# Side-chain changes in an antibody Fv against a GIY-YIG domain-containing protein

The starting design is an antibody Fv whose loops straddle a strand of the target, a GIY-YIG domain-containing protein from Xanthomonadales. Nothing here has been made or assayed: all structures and binding effects are predictions.

Target sequence: MKRDLVTATPAADAASQSPEADGAWCLYLIECRNGSYYAGITNRLDARYAAHVAGRGARYTRANPPLRLLGFRRYPDRASASRAEWQIKQLPRKRKLAFLLADSSQ

Starting design, numbered sequentially along each chain: VH: QVQLVQSGAEVKKPGASVKVSCKASGYTFTDYNMHWVRQAPGQGLEWMGYIHLKDGVAKYHQNFKDRVTMTRDTSISTAYMELSRLRSDDTAVYYCARSLESTISFGPIGYWGQGTTVTVSS VL: DIVMSQSPSSLSASVGDRVTITCKSSQSLYLSFLKKTFLAWYQQKPGKSPKLLIYWASTRESGVPDRFSGSGSGTDFTLTISSLQPEDFATYYCQQSLYSSTFGQGTKLEIK

A model of the two together, with the target as the first chain:
Amino acid sequence: MKRDLVTATPAADAASQSPEADGAWCLYLIECRNGSYYAGITNRLDARYAAHVAGRGARYTRANPPLRLLGFRRYPDRASASRAEWQIKQLPRKRKLAFLLADSSQ
Amino acid sequence: QVQLVQSGAEVKKPGASVKVSCKASGYTFTDYNMHWVRQAPGQGLEWMGYIHLKDGVAKYHQNFKDRVTMTRDTSISTAYMELSRLRSDDTAVYYCARSLESTISFGPIGYWGQGTTVTVSS
Amino acid sequence: DIVMSQSPSSLSASVGDRVTITCKSSQSLYLSFLKKTFLAWYQQKPGKSPKLLIYWASTRESGVPDRFSGSGSGTDFTLTISSLQPEDFATYYCQQSLYSSTFGQGTKLEIK
């Protein structure tokens, strides 16, 4: 579900991976058993990941169980996380991981 | 048993490149990340980056991003690190190292190769 | 980058001593949504590769003797060797592993 059809913007990623990540909106990427990557957003990643593993997550991950958590990226609010989610979902599998791992500070 | 066997020692001149190989055995190669870490003589450990072996996507430390390339050949369970435009201060032992766990890609390092000495001198 | 400050840089001790090495990170290494602290300790003997001792701040790796223990949370971490043995003379490194990795500068443990 798209909540923002305005131009997708890069993550407002900070170098910090501090305690402020609790309750922060995160984009996450899961490798599923069928080799595909599933992207989502949440402000409670541990609860969301537990739901995916238990088969109570998205319809897609119920059909293709999670194999590995590839990572997450913090965003300042739900709107920016949603824009990043839309952007990552448009990318081929290999570029999804590159998008997630990109360092916004150079 | 997990084994990481690296290529032999290299002597290079400034400006050259070096490519170190790391052959893995005893586990499913693409289920884990491979890290590269170096150690200059008498110095500490310096992380260079890691590669997701299934996709070949790497994350490089900022200090190396313009000079390092990490690749792999999954058909022979081998990871590679290439460092270009070598300088004398690149003289170090270079280690490949496998992530500890397969279920979290950004966790601790579990297993280390034996190291490859690279000497850069004119 | 998260900065890792390790102290002391060197330490002389006798067999049987209790040894404490500290490591401080510039940011918290605890991620509550994964319920893990991304701090590890490694031992390295001269001419050898590092060996994992402790991960997730306090979990001992298989085969590591009980005299090694890790503690701490947030930003302040400690490796303790409760009764030093001759084989424990080595250099010790802490490491944070959030997305990237940073090592402390090391602590060289020498026999007195």

Heavy Thr103 and Ser105 form backbone hydrogen bonds with target Leu69, while heavy Phe106 and light Leu31, Phe33 and Tyr99 surround target Phe72. Heavy Lys54 and Asp55 make salt bridges with target Glu31 and Arg93, respectively. Each variant is compared with its parent, the best design so far.

## Heavy Asn31 and light Ile33

Asparagine in place of heavy Asp31, with isoleucine in place of light Phe33, leaves predicted binding about the same, and the parent stays. Asparagine keeps the backbone hydrogen bond to target Arg68. In a shifted pose, isoleucine trades target Phe72 and a backbone bond to Asp46 for packing against Tyr49 and Leu69, perhaps an even exchange.

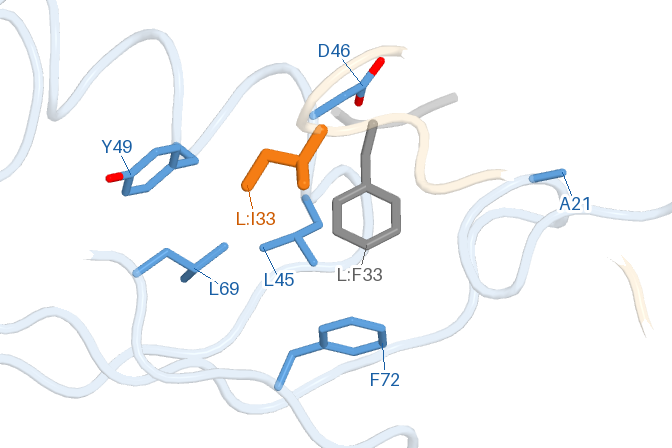
Isoleucine (orange) in place of light Phe33 (gray), with target Leu45, Asp46, Tyr49 and Phe72 (blue). Only one of the repeated predictions is pictured each time, with dashes for its possible hydrogen bonds; the text goes by what most predictions agree on, which may be fewer bonds.

## Heavy Thr106 and light Asp99

With threonine in place of heavy Phe106 and aspartate in place of light Tyr99, predicted binding is much weaker. Both original rings lie against target Phe72, so lost packing is a plausible cause, although the variant cannot be placed reliably.

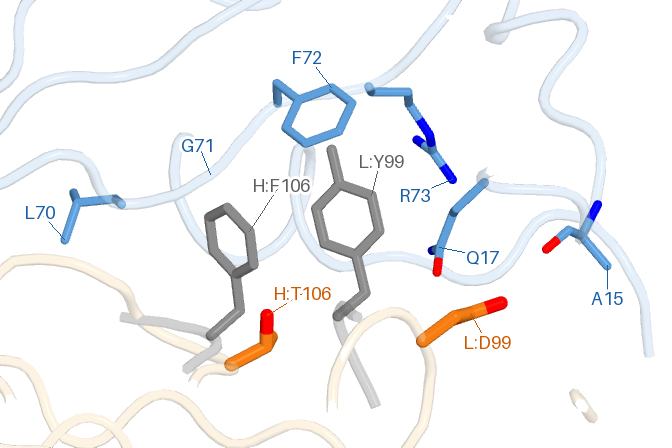
Heavy Thr106 and light Asp99 overlaid on the parent's pose, with target Leu70, Gly71 and Phe72.

## Light Arg32 and Glu33

Arginine in place of light Ser32, with glutamate in place of light Phe33, is predicted to diminish binding. In the parent, the serine grazes target Asp46 and the ring contacts Leu45, Asp46 and Phe72. The new pose is uncertain, but glutamate may suit this hydrophobic and acidic patch poorly.

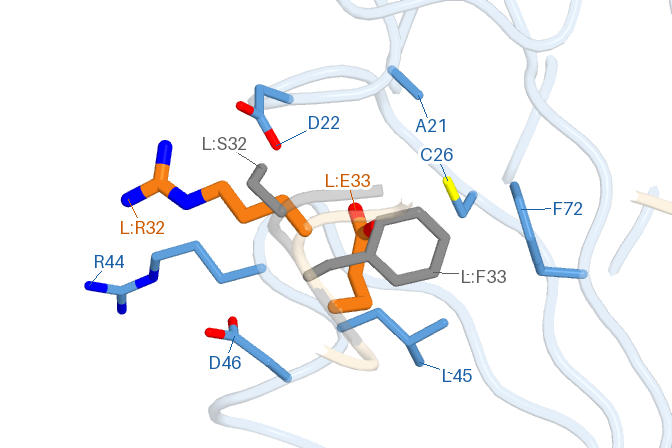
Light Arg32 and Glu33 overlaid on the parent's pose, with target Leu45, Asp46 and Phe72.

## Heavy Tyr57 and light Leu33

Predicted binding is weaker with tyrosine in place of heavy Val57 and leucine in place of light Phe33. Tyrosine may crowd target Leu97 and Ala98, where valine rests, or leucine may cover target Phe72 less well. No dependable pose distinguishes these possibilities.

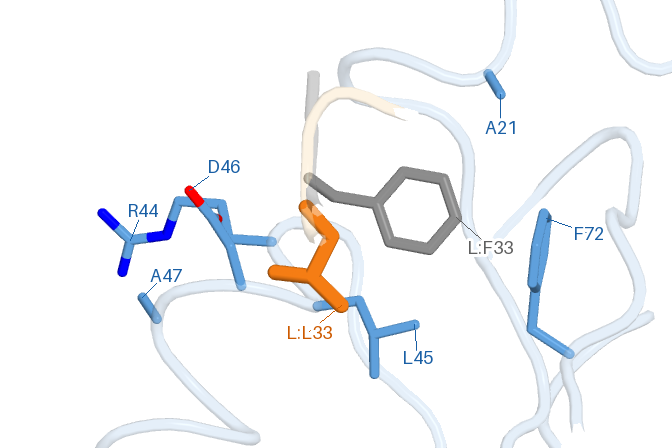
Light Leu33 overlaid on the parent's pose, with target Leu45, Asp46 and Phe72.

## Heavy Gln55 and light Tyr34

Glutamine in place of heavy Asp55 and tyrosine in place of light Leu34 are together predicted to diminish binding sharply. The aspartate hydrogen-bonds to target Tyr37 and forms a salt bridge with Arg93 that neutral glutamine cannot reproduce. The leucine only brushes target Asp46 and Leu69, but with the new pose unresolved, either change could be responsible.

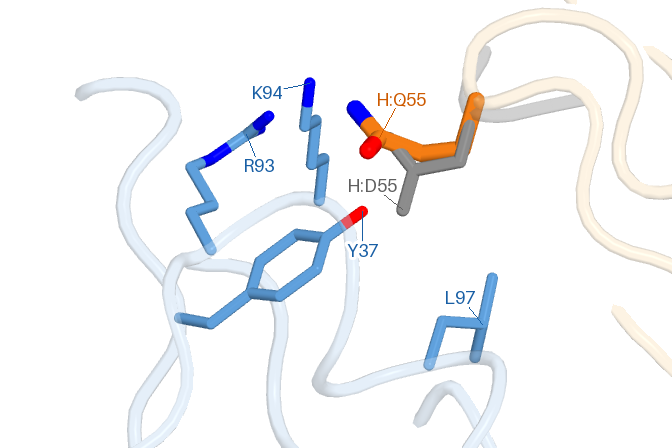
Glutamine in place of heavy Asp55, with target Tyr37 and Arg93.

## Heavy Ile59 and Asp105

With isoleucine in place of heavy Lys59 and aspartate in place of heavy Ser105, predicted binding is far weaker. The lysine scarcely reaches target Leu101, whereas the serine lies against target Leu69 and Leu70. Burying a charge there may be costly, though the variant's contacts are uncertain.

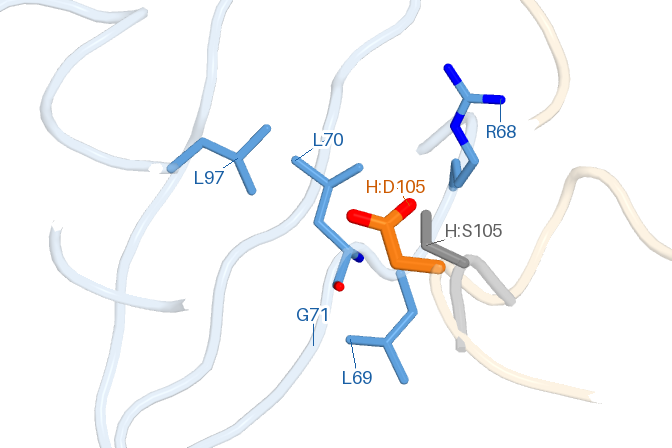
Heavy Asp105 overlaid on the parent's pose, with target Leu69 and Leu70.

## Heavy Ala50 and light His31

Alanine in place of heavy Tyr50, with histidine in place of light Leu31, is predicted to diminish binding. The tyrosine skims target Leu101 and the leucine rests on target Phe72. Both changes may reduce hydrophobic contact, but no reliable pose confirms this.

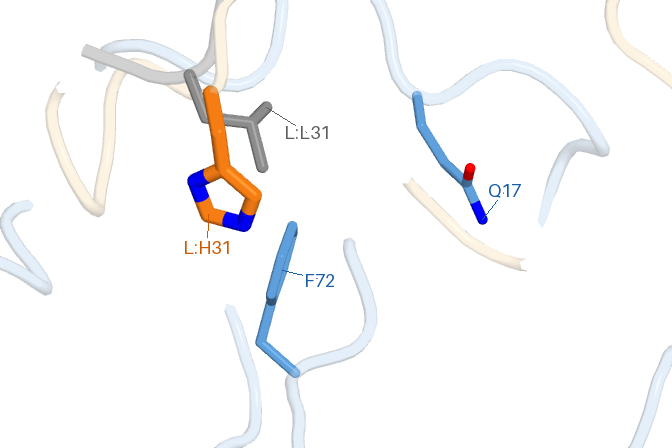
Light His31 overlaid on the parent's pose, with target Gln17 and Phe72.

## Light Tyr32

Tyrosine in place of light Ser32 is predicted to boost binding, and this variant becomes the parent. Where serine hardly meets target Asp46, the larger ring reaches target Glu20. The pose shifts, bringing heavy Tyr50 against target Leu101 and light Phe33 against target Ala24 and Trp25, so part of the benefit may be indirect.

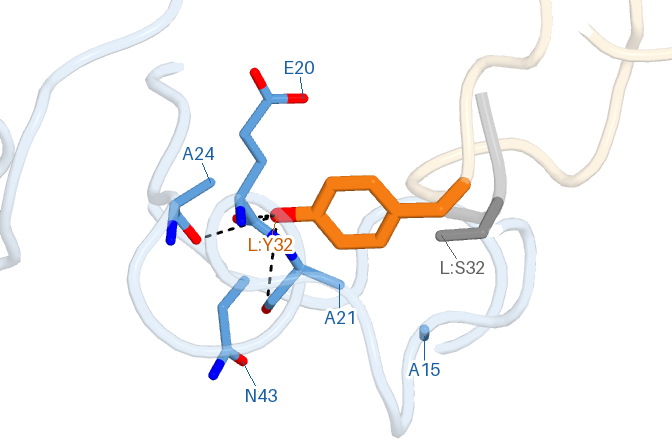
Light Tyr32 with target Glu20 and Ala24, the previous binder overlaid on the new pose.

## Heavy Asp102 and light Tyr34

Predicted binding is much weaker with aspartate in place of heavy Ser102 and tyrosine in place of light Leu34. In the parent, the serine has a backbone hydrogen bond to target Arg68, and the leucine now sits against target Leu45 and Leu69. Neither Tyr34 variant docks convincingly, suggesting crowding, although that change is never tested alone.

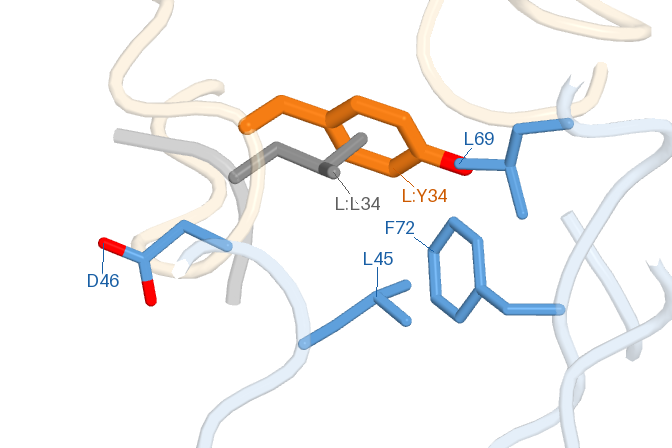
Light Tyr34 overlaid on the parent's pose, with target Leu45 and Leu69.

## Heavy Leu102 and Asp105

Leucine in place of heavy Ser102, with aspartate in place of heavy Ser105, is predicted to diminish binding greatly. The serines hydrogen-bond along target Arg68 to Leu70; their replacements cannot be positioned with confidence. This second setback with Asp105 fits the idea that the leucine-rich strand disfavors a charge.

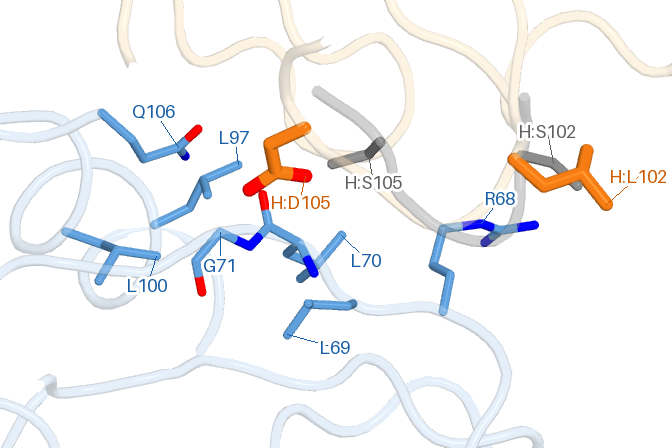
Heavy Leu102 and Asp105 overlaid on the parent's pose, with target Arg68, Leu69 and Leu70.

## Heavy Gln106 and light Asn37

With glutamine in place of heavy Phe106 and asparagine in place of light Thr37, predicted binding is stronger, and both changes carry forward. Glutamine gives up packing along target Leu69 to Gly71, but still touches Phe72 and adds a hydrogen bond to its backbone.

As the pose shifts, heavy Ser105 pairs with the backbone of target Leu70, while heavy Asp55 loses its packing against target Tyr37. The new bonds may explain the gain, though light position 37 could contribute despite having no persistent target contact.

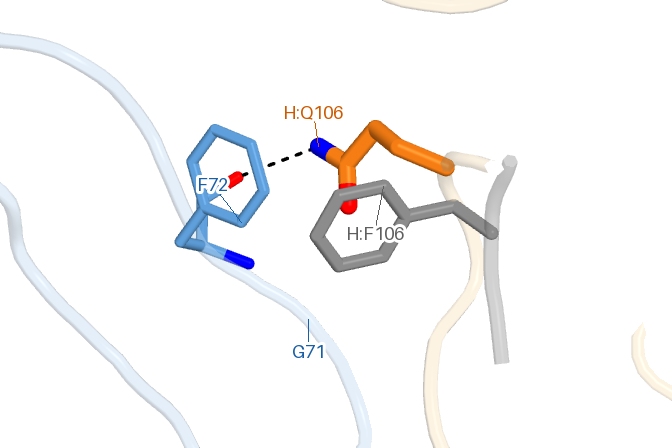
Heavy Gln106 with target Gly71 and Phe72, the previous binder overlaid on the new pose.

## Heavy Leu104 and Ile105

Leucine in place of heavy Ile104 and isoleucine in place of heavy Ser105 are predicted to boost binding, giving a new parent. Position 104 moves from target Leu5, Leu70 and Gly71 to Leu69 and Phe72, gaining a backbone bond with Leu69. Ile105 keeps the backbone bond with target Leu70 and reaches Leu101. Together they appear to combine strand pairing with better hydrophobic cover.

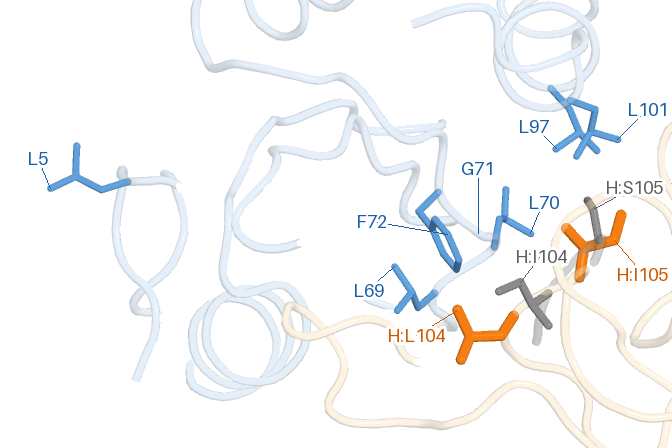
Heavy Leu104 and Ile105, with target Leu69, Leu70, Phe72 and Leu101.

## Heavy Leu31 and light Tyr38

Predicted binding is far weaker with leucine in place of heavy Asp31 and tyrosine in place of light Phe38. In this parent the aspartate forms a salt bridge with target Arg68, whereas leucine offers only a backbone hydrogen bond. Tyrosine retains contact with target Phe72, but light Phe33 loses its backbone bond to target Asp46. Either loss may matter.

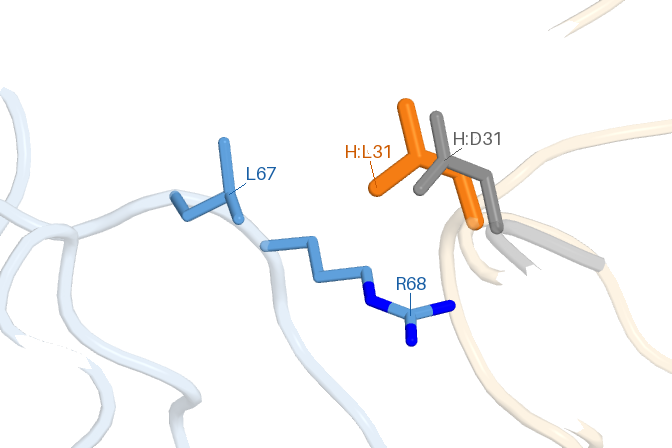
Leucine in place of heavy Asp31, with target Leu67 and Arg68.

## Light Gly32

Glycine in place of light Tyr32 is predicted to diminish binding. The ring now rests on target Pro19, while glycine only grazes Asp22. The pose shifts, and heavy Asp31 and Asp55 lose packing against target Arg68 and Tyr37, suggesting that the ring helps orient the whole Fv.

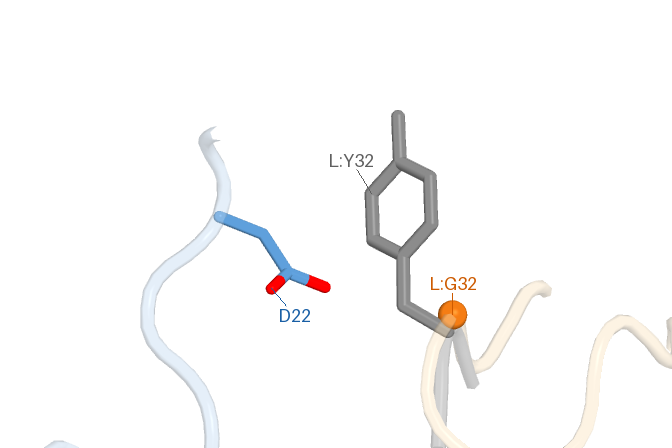
Light Gly32 with target Asp22, the parent overlaid on the new pose.

## Heavy Ser105 and Phe109

With serine in place of heavy Ile105 and phenylalanine in place of heavy Ile109, predicted binding is much weaker. No trustworthy pose emerges. Serine probably forfeits contact with target Leu101, yet earlier parents tolerate it. Ile109 has no steady target contact, so the contacts do not fully explain the drop.

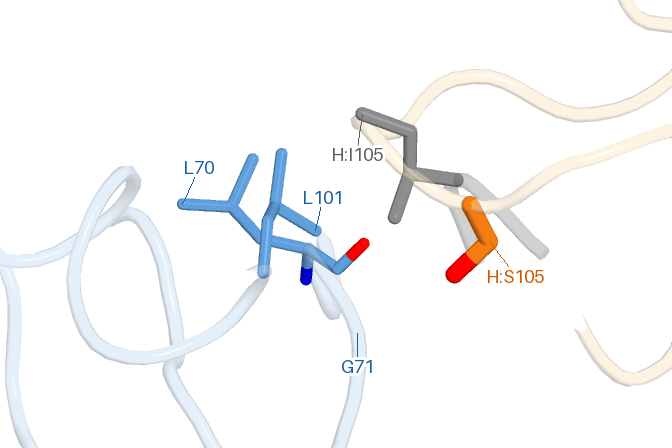
Heavy Ser105 overlaid on the parent's pose, with target Leu70 and Leu101.

## Heavy Thr106 and light Asp99 in the Gln106 parent

Threonine in place of heavy Gln106, with aspartate in place of light Tyr99, is predicted to diminish binding sharply. In a shifted pose, threonine loses both the hydrogen bond and the packing with target Phe72. Aspartate gives up contact with target Arg74 and lies near target Asp103, which probably repels it.

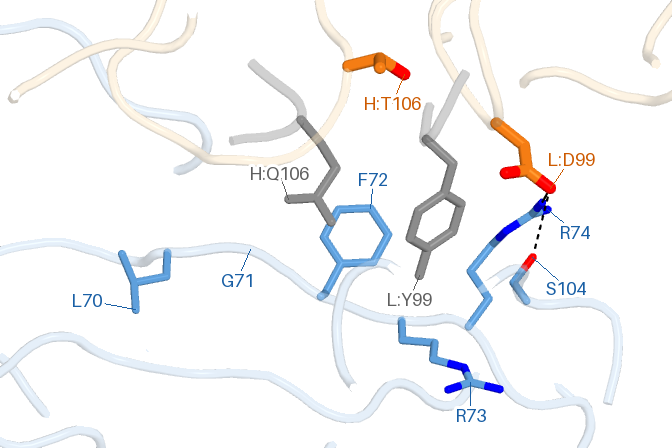
Heavy Thr106 and light Asp99, with target Phe72 and Arg74.

## The final design and what the predictions favor

The best design carries heavy Leu104, Ile105 and Gln106 with light Tyr32 and Asn37. Its predicted binding is far stronger than the starting design's, and its interface is modelled with confidence.

Final design: VH: QVQLVQSGAEVKKPGASVKVSCKASGYTFTDYNMHWVRQAPGQGLEWMGYIHLKDGVAKYHQNFKDRVTMTRDTSISTAYMELSRLRSDDTAVYYCARSLESTLIQGPIGYWGQGTTVTVSS VL: DIVMSQSPSSLSASVGDRVTITCKSSQSLYLYFLKKNFLAWYQQKPGKSPKLLIYWASTRESGVPDRFSGSGSGTDFTLTISSLQPEDFATYYCQQSLYSSTFGQGTKLEIK

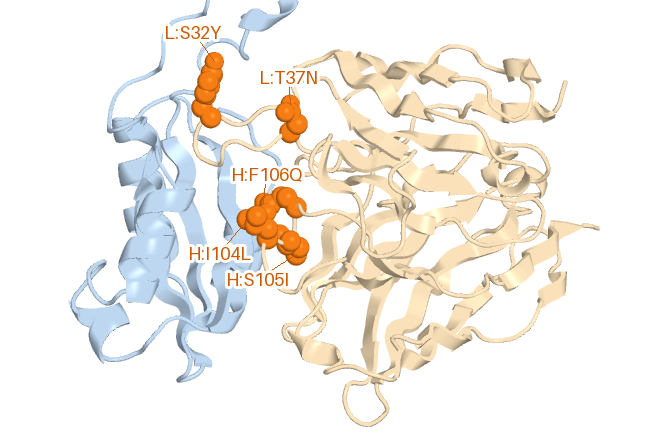
The final complex, with the target pale blue, the binder pale orange and side chains that differ from the start as orange spheres.

The predictions favor backbone pairing with target Leu69 and Leu70 through aliphatic residues at heavy 104 and 105, followed by glutamine at 106 to reach the backbone of target Phe72. They favor hydrophobic side chains at light 31, 33, 34, 38 and 98 around that phenylalanine, with tyrosines at light 32 and 99 against target Pro19 and Arg74. Heavy His52 and Val57 cover target Leu97, and heavy Asp31, Lys54, Asp55 and Lys59 complement the charges of target Arg68, Glu31, Arg93 and Asp103, respectively.

Glycine at light 32 is disfavored on its own. Paired changes argue more tentatively against acids at heavy 105 or light 33 and 99, threonine at heavy 106, tyrosine at light 34, replacing heavy Ser102, and removing an aspartate that forms a salt bridge.